Interviewer: The target is a DUF3291 domain-containing protein from Acidimicrobiia.

Target sequence: MQLAQVNVALPQAPLDQPVMAGFVKVVDDVNWLADKSPGLVWRLPPQHGPVTFGQLGDDEVIVTLSVWTHFEALQQYVYRSGHALFMQRRSRWFVPIGGFTTAMWWIDDGVLPSVEEGLSRLAHLRLHGPTPHAFSLRRQFDPEGADLR

Starting binder: SNVVEINLDENEGFFALLNDYIKQVLVNGPPEQKEEVREFLREFGREEGASRVRVIYEDDDDNEREVIVEVEQ

The two are predicted to dock like this:
């Protein structure tokens, strides 16, 4: 079993607008860090087309999606990449979103999630709270579905 | 201003997972992880030109908490 992770973000403007240029540049650095991170199995390529997430209305969202060998690998990547992204939080690239914006779940080795699956997992987490099907950092489950609290 | 404020319960897309990690460490982490997070916050404060970073969050009992991290000059 491997750990899949999805995140959605609502940009304040289209990515080709000057106000988003700093984010676009930082995303390249974050993806480069992911590619060098021990335990990365796969990540969604940057070009994935326009996407909507129905729980957030009709506006286009940014989706990030990745697969990791284990949770600590994801944690180390988040900690390292967060240093750069956290410095940019005052730029207000994103509109605040109520509820969960990140979900995790276990998948079989060699299986890659689709964007549609990722969004379905996040929707499940948002509607039901953490379960073995889709969970958050604060309430995790192991590959057998046991609550790890 | 010399104080930067961070609310760990505000979700702003990608930052949600990082904020949850920081909160989990500050609430329940071992001392060495807490110090790693504090050093991260000091570095953030230095980049912001701040003397202090004020971190706000709700603990597991829904009580509002704050952590003040002093930034070296």
């Amino acid at each position: 079993m491997q750990l899949a992770q999805v995140n959605v973000a609502l940009p304040q403007a289209p990515l080709d607008q000057p106000v988003m240029a700093g984010f676009v540049k930082v995303v390249d650095d974050v993806n480069w860090l992911a590619d060098k991170s021990p335990g990365l199995v796969w990540r969604l390529p940057p070009q994935h087309g326009p996407v909507t997430f129905g729980q957030l209305g009709d506006d286009e969202v940014i989706v990030t999606l990745s697969v990791w060998t284990h949770f600590e690998a994801l944690q180390q990547y988040v900690y390292r990449s967060g240093h750069a992204l956290f410095m940019q939080r005052r730029s207000r690239w994103f509109v605040p979103i109520g509820g969960f914006t990140t979900a995790m779940w276990w998948i079989d080795d060699g299986v890659l999630p689709s964007v549609e699956e990722g969004l379905s997992r996040l929707a499940h987490l948002r509607l039901h709270g953490p379960t073995p099907h889709a969970f958050s950092l604060r309430r995790q489950f192991d590959p057998e579905g046991a609550d790890l609290r | 201003s010399n104080v930067v404020e961070i609310n760990l319960d505000e979700n702003e897309g990608f930052f949600a997972l990082l904020n949850d990690y920081i909160k989990q460490v500050l609430v329940n982490g071992p001392p060495e992880q807490k110090e790693e997070v504090r050093e991260f916050l000091r570095e953030f404060g230095r980049e912001e030109g701040a003397s202090r970073v004020r971190v706000i969050y709700e603990d597991d009992d829904d009580n509002e908490r704050e952590v003040i991290v002093e930034v070296e000059q």

Designer: Nothing here is measured; all structures and effects on binding are a model's predictions.

Interviewer: The first trial changes binder K to P at position 23 and F to L at position 40. Does it attach better?

Designer: No, it is predicted to attach about as before, so the starting design remains the running best. Proline removes a positive charge near target R138, but also the packing there. Binder L40 keeps target G82 and F86 and trades H83 for Y79. Gains and losses may cancel.

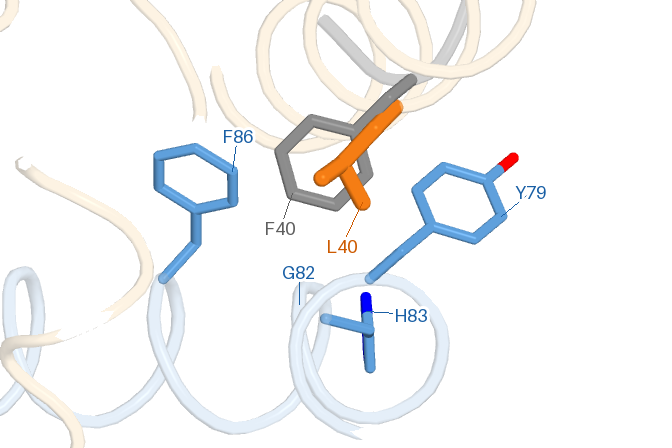
F to L at position 40 is shown with the old side chain gray, the new one orange, and target Y79, G82, H83 and F86 blue. The close-ups each come from a single predicted structure, whose polar contacts are dashed; the text counts only contacts that most of the models share.

Interviewer: Do L to E at position 17, Y to R at position 21 and Q to E at position 33 weaken or strengthen the grip?

Designer: They weaken the predicted grip, and no reliable bound arrangement emerges. Binder L17 normally rests on target V78, T102 and L137, and binder Y21 on target Q75 and Y79. Burying charges against this largely hydrophobic surface is probably costly.

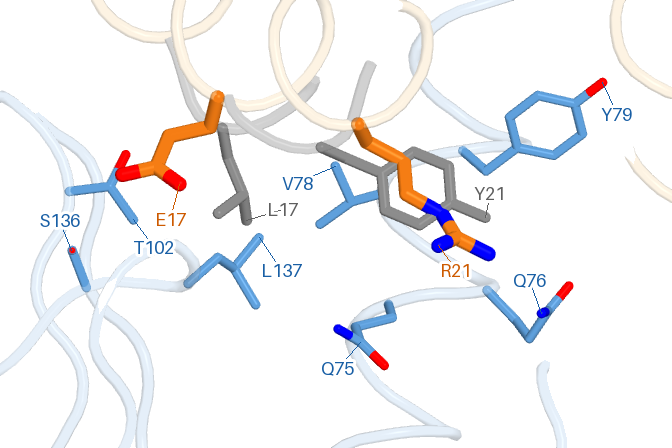
L to E at position 17 and Y to R at position 21 appear with target V78, Y79 and L137.

Interviewer: Do N to F at position 11 and N to D at position 19 affect binding at all?

Designer: Not really, the prediction is neutral. Binder position 11 gives up hydrogen bonds to the backbone of target I97 and G99 for glancing contacts. Binder D19 turns a hydrogen bond with target R89 into a salt bridge, which may compensate. Neither mutation is kept.

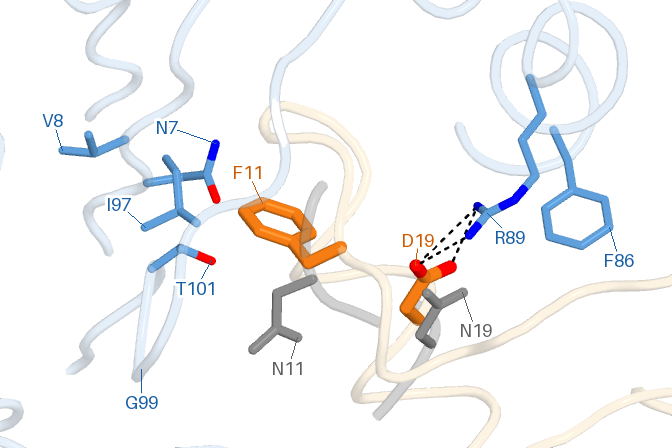
N to F at position 11 and N to D at position 19 appear with target R89, I97 and G99.

Interviewer: With E to F at position 12, F to Y at position 14 and K to A at position 23, is affinity lost?

Designer: No, predicted affinity rises, and this becomes the running best. In the binder's loop, F12 lies against target F94 and P96, nonpolar partners that glutamate only grazed. Binder Y14 exchanges target N7 and L85 for F23, T64 and F94. Binder A23 still touches target R138, without lysine's repelling charge. Any of these could contribute.

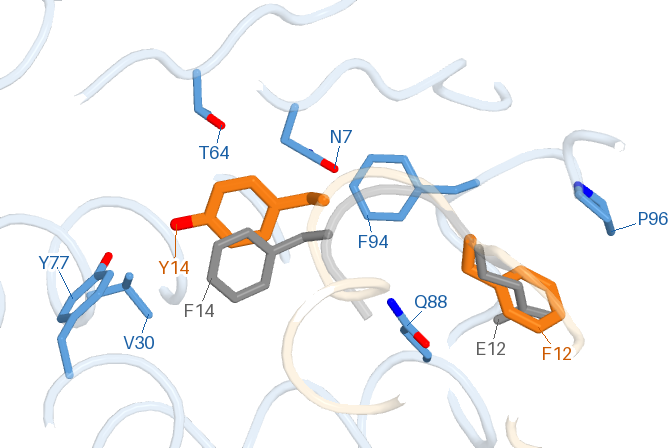
F to Y at position 14 and E to F at position 12 appear with target T64, F94 and P96.

Interviewer: After L to G at position 18 and F to I at position 44, does the binder attach better?

Designer: No, it is predicted to attach less well. In its first helix, L18 covered target V78 and G82, whereas glycine hardly reaches V78. In its second, I44 keeps target F86 but loses R89. Less packing is a plausible cause, and glycine also tends to destabilize helices.

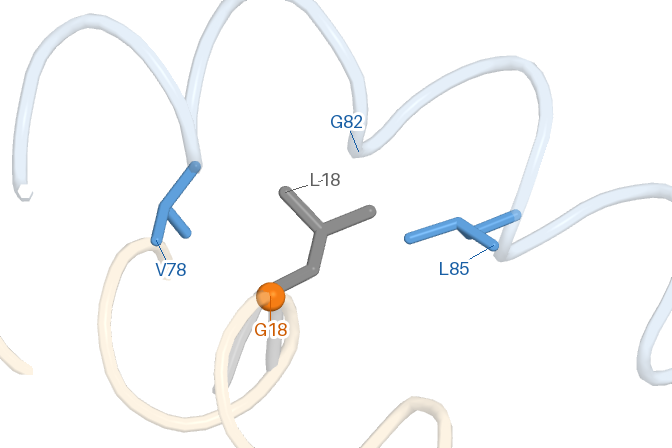
L to G at position 18 appears with target V78, G82 and L85.

Interviewer: What happens to the grip with I to V at position 6, Y to F at position 14 and E to L at position 48?

Designer: The modelled grip weakens. Binder V6, on the first strand, gains packing against target F86, and binder F14 exchanges target T64 for V27 and L85. Binder L48 still touches target R90 but cannot form glutamate's salt bridge. The added hydrophobic contact may not repay the loss of polar partners.

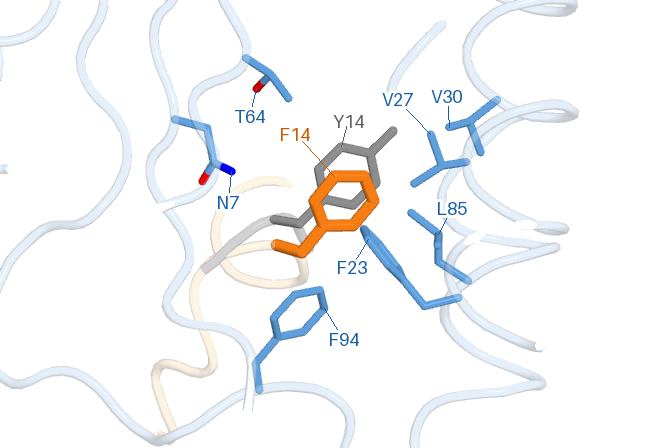
Y to F at position 14 appears with target F23, V27, T64, L85 and F94.

Interviewer: Does binding respond to L to F at position 18, D to F at position 20 and Q to M at position 24?

Designer: Yes, it is predicted to weaken. The binder shifts: its F18 meets target L85 and F86, its F20 leaves target R138 and gains V78, and its M24 moves from target L137 to Y79. Binder E48 loses its salt bridge with target R90. The first helix may be unable to seat so much extra bulk.

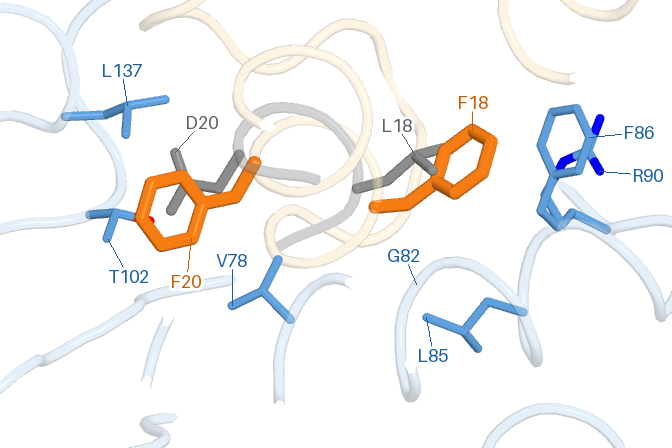
L to F at position 18 and D to F at position 20 appear with target V78, F86 and L137, the old binder overlaid on the new pose.

Interviewer: Do Y to G at position 14 and N to F at position 19 cost affinity?

Designer: No, computed affinity improves, and both enter the running best. Binder G14 gives up tyrosine's packing and only brushes target N7, A9 and F94. Binder position 19, previously without a steady partner, now sets a ring against target F86. That aromatic contact may help, or glycine may let the loop relax; the trial cannot separate them.

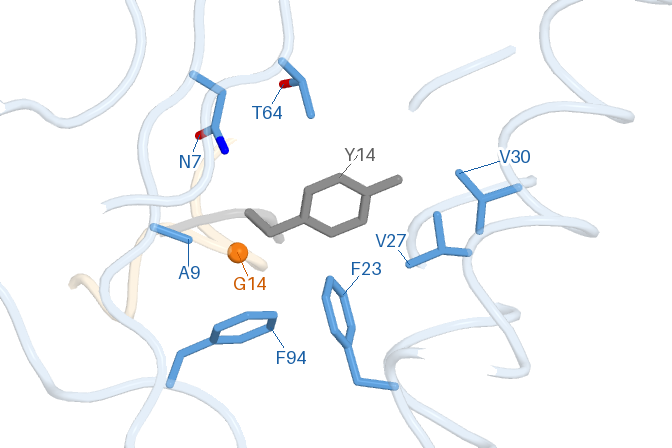
Y to G at position 14 appears with target N7, A9, F23, T64 and F94.

Interviewer: On this background, do L to F at position 18 and D to F at position 20 improve attachment?

Designer: No, predicted attachment is far worse, and the binder cannot be placed with confidence. Its L18 had been against target Y79, G82 and F86, and its D20 against target L137 and R138. Crowding, or losing a negative charge near that arginine, is possible, but there are no dependable new contacts to judge by.

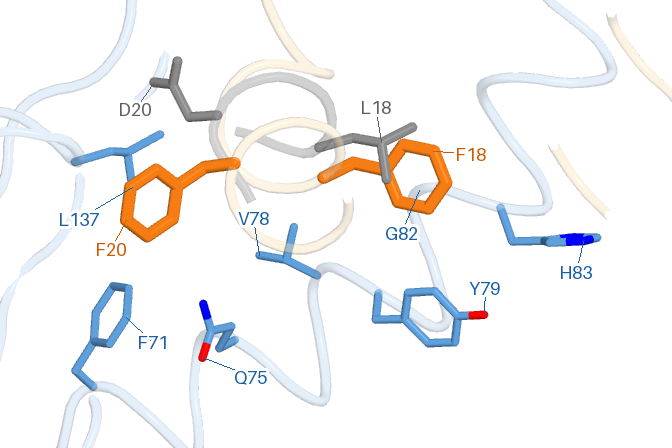
L to F at position 18 and D to F at position 20 appear with target Y79, G82 and L137.

Interviewer: Do F to L at position 12 and E to D at position 43 tighten or loosen the hold?

Designer: They loosen it in the prediction. Binder L12 retains target P96 but loses F94. Binder D43 loses the hydrogen bond to target H83 and most of the contact with M87. Both mutations preserve the general chemistry while shortening the side chain, which suggests that reach matters.

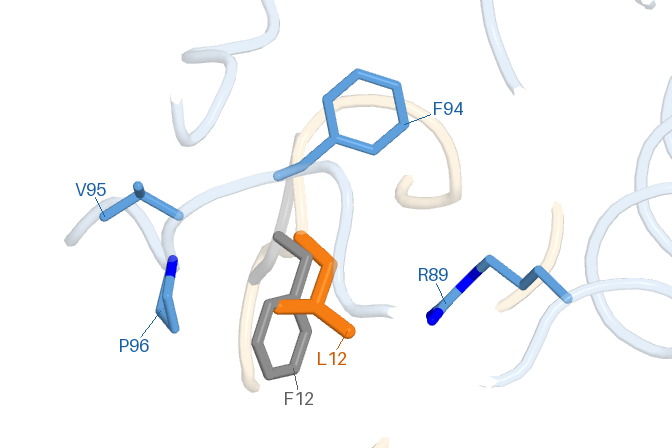
F to L at position 12 appears with target F94, V95 and P96.

Interviewer: Does E to K at position 47 do anything to binding?

Designer: Yes, it strengthens predicted binding and joins the running best. Glutamate only skimmed target R90. Lysine, on the binder's second helix, lies along target M87 and hydrogen-bonds to the backbone of R89, while binder Q24 regains target L137. This mutation earns the credit alone, its contacts apparently outweighing the repulsion from target R89's positive charge.

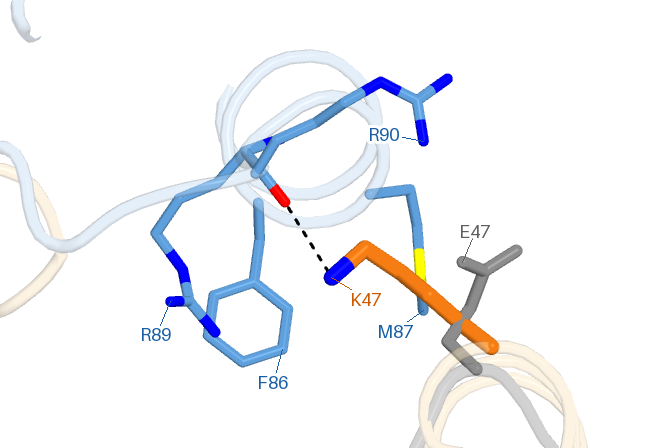
E to K at position 47 appears with target M87, R89 and R90.

Interviewer: Does the variant with Q to S at position 24 and K to F at position 47 lose affinity?

Designer: Yes, the predicted loss is large. Binder S24 lacks glutamine's packing against target L137 and its hydrogen bond to Q140. Binder F47 contacts target M87 and R90, but its ring cannot replace lysine's hydrogen bond to the backbone of target R89. Binder F40 and E43 also lose target M87, so the damage seems to spread.

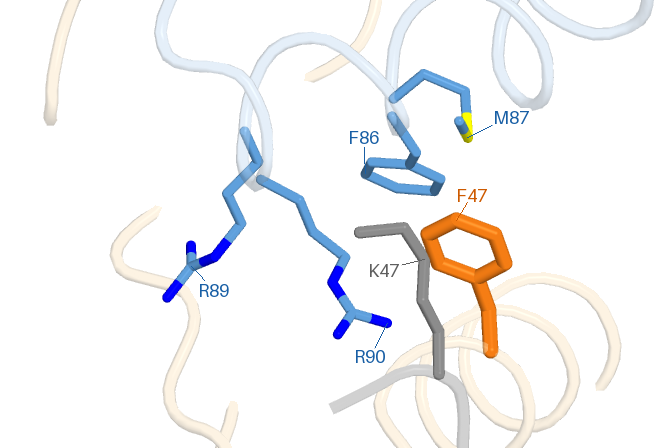
K to F at position 47 appears with target M87, R89 and R90.

Interviewer: Is attachment better after Q to R at position 24 and D to Y at position 60?

Designer: No, it is predicted to be much poorer. Binder R24 leaves target L137 and Q140 for F71. The binder's loop residue D60 had a salt bridge with target R138 and touched R149, whereas tyrosine finds no lasting partner. Removing an acid and adding a base probably suits this positive region badly.

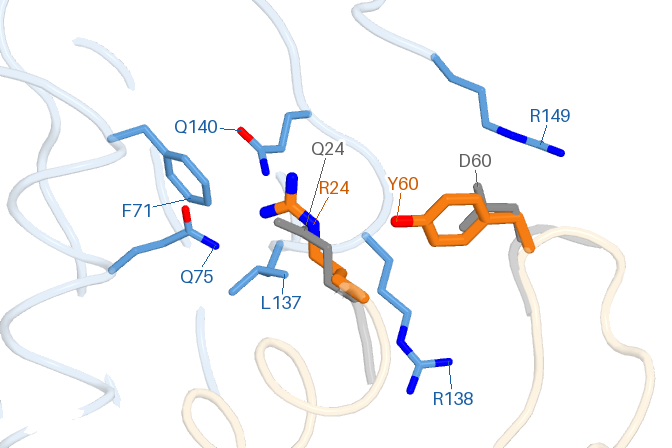
Q to R at position 24 and D to Y at position 60 appear with target F71, R138, Q140 and R149.

Interviewer: Do L to F at position 18 and E to Q at position 36 weaken or strengthen the grip?

Designer: They strengthen the modelled grip, giving a new running best. Binder F18 keeps target Y79, G82 and F86 and adds H83. Binder Q36 stays against target Y79, though a backbone hydrogen bond goes, and binder I22 joins it there. A ring evidently can fit at position 18, which casts suspicion on binder F20 in the earlier pairings.

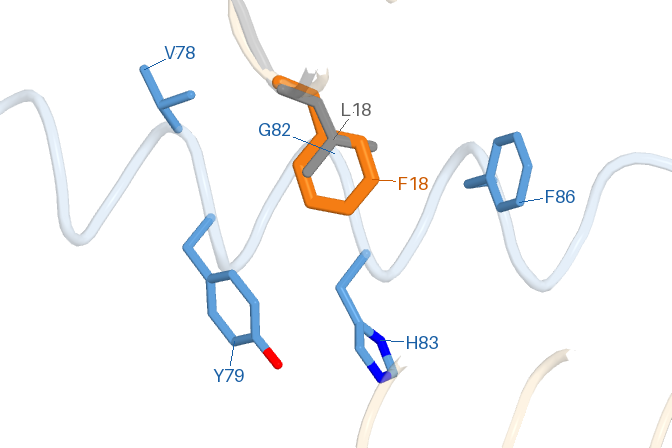
L to F at position 18 appears with target Y79, G82, H83 and F86.

Interviewer: Is there any effect from G to P at position 13 and Q to E at position 36?

Designer: Yes, predicted binding weakens sharply. Binder P13 meets target F94, V95 and P96, but the backbone hydrogen bond to N7 disappears. Binder N11 also loses its hydrogen bonds to target I97, G99 and T101. Since binder E36 restores an earlier bond to target Y79, the likelier cause is rigid proline reshaping the loop.

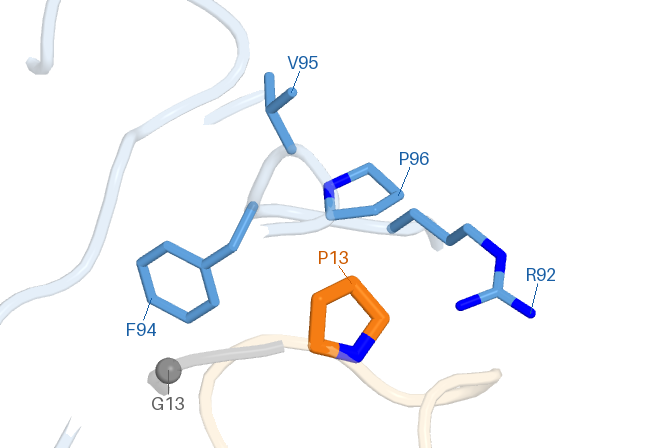
G to P at position 13 appears with target F94, V95 and P96, the old binder overlaid on the new pose.

Interviewer: Does affinity fall with Q to L at position 24 and Q to K at position 33?

Designer: No, it is predicted to rise, and the running best takes both. Binder K33 forms a salt bridge with target E72, where glutamine had no stable contact. Binder L24 touches target L137 more lightly than its predecessor, but binder Y21 and A23 gain packing on target L137 and R138, respectively. The new charge pair is a plausible contributor, though it is not isolated.

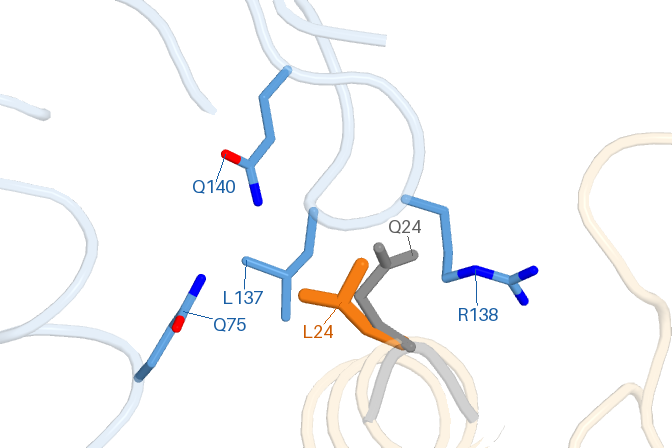
Q to L at position 24 appears with target Q75, L137, R138 and Q140.

Interviewer: With G to S at position 14, F to D at position 40 and E to Q at position 43, does it attach better?

Designer: No, computed attachment is far weaker. Binder D40 hydrogen-bonds to target Y79 and H83 but abandons F86 and M87, and binder Q43 loses target H83. Binder S14 meets target F94, while binder F12 loses that partner and binder G13 its bond to target N7. Both a charge in the hydrophobic patch and a disturbed loop may be responsible.

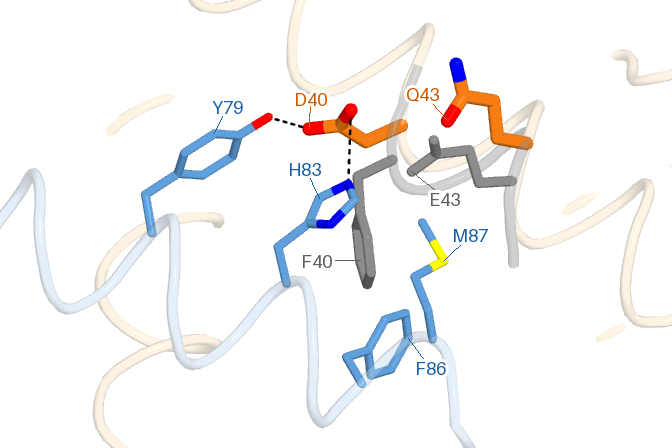
F to D at position 40 and E to Q at position 43 appear with target Y79, H83, F86 and M87.

Interviewer: Do F to Y at position 44 and E to D at position 58 tighten or loosen the grip?

Designer: Neither, the predicted grip is essentially unchanged, and the running best stays. Binder Y44 keeps target F86 and adds M87. Binder D58, on the second strand, still bonds to target R138 through its backbone, where side-chain length should matter little. Binder G13 loses its bond to target N7, perhaps offsetting the added packing.

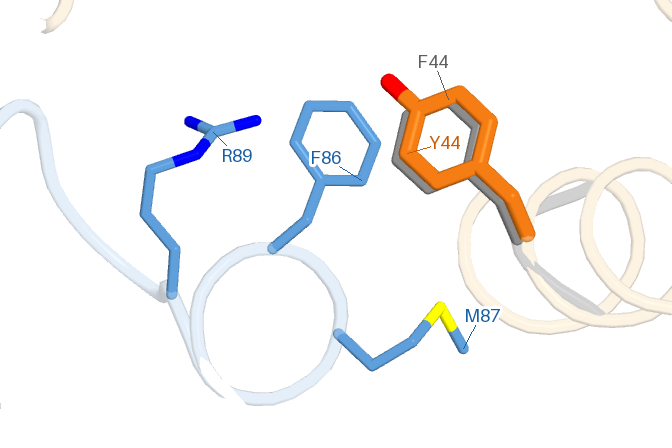
F to Y at position 44 appears with target F86, M87 and R89.

Interviewer: Which design is best overall?

Designer: The one carrying F12, G14, F18, F19, A23, L24, K33, Q36 and K47. It is predicted to bind far better than the start, with a confidently modelled interface.

Its sequence: SNVVEINLDENFGGFALFFDYIALVLVNGPPEKKEQVREFLREFGRKEGASRVRVIYEDDDDNEREVIVEVEQ

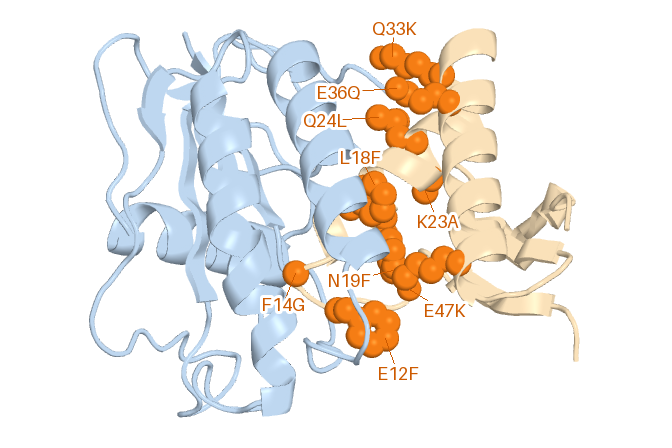
The whole final complex shows the target pale blue and the binder pale orange, with side chains that differ from the start as orange spheres.

Interviewer: What does this target want from a binder?

Designer: The predictions favor a hydrophobic, largely aromatic centre. Binder F15, F18, F19, F40 and F44 surround target F86, while binder L17 and Y21 cover target V78, Y79 and L137. In the binder's loop, they favor a ring at position 12 against target F94 and P96, with hydrogen bonding from binder N11 and a flexible G13.

Around that centre, they favor polar side chains with the right reach and charge: binder K33 for target E72, binder E43 for target H83, binder K47 for the backbone of target R89, and binder D60 for target R138.

They disfavor charges at binder positions 17, 21 and 40, proline at 13, glycine at 18, and phenylalanine at 20 or 47. Only lysine at position 47 is assessed alone, so the other preferences are inferences from combined mutations and modelled contacts.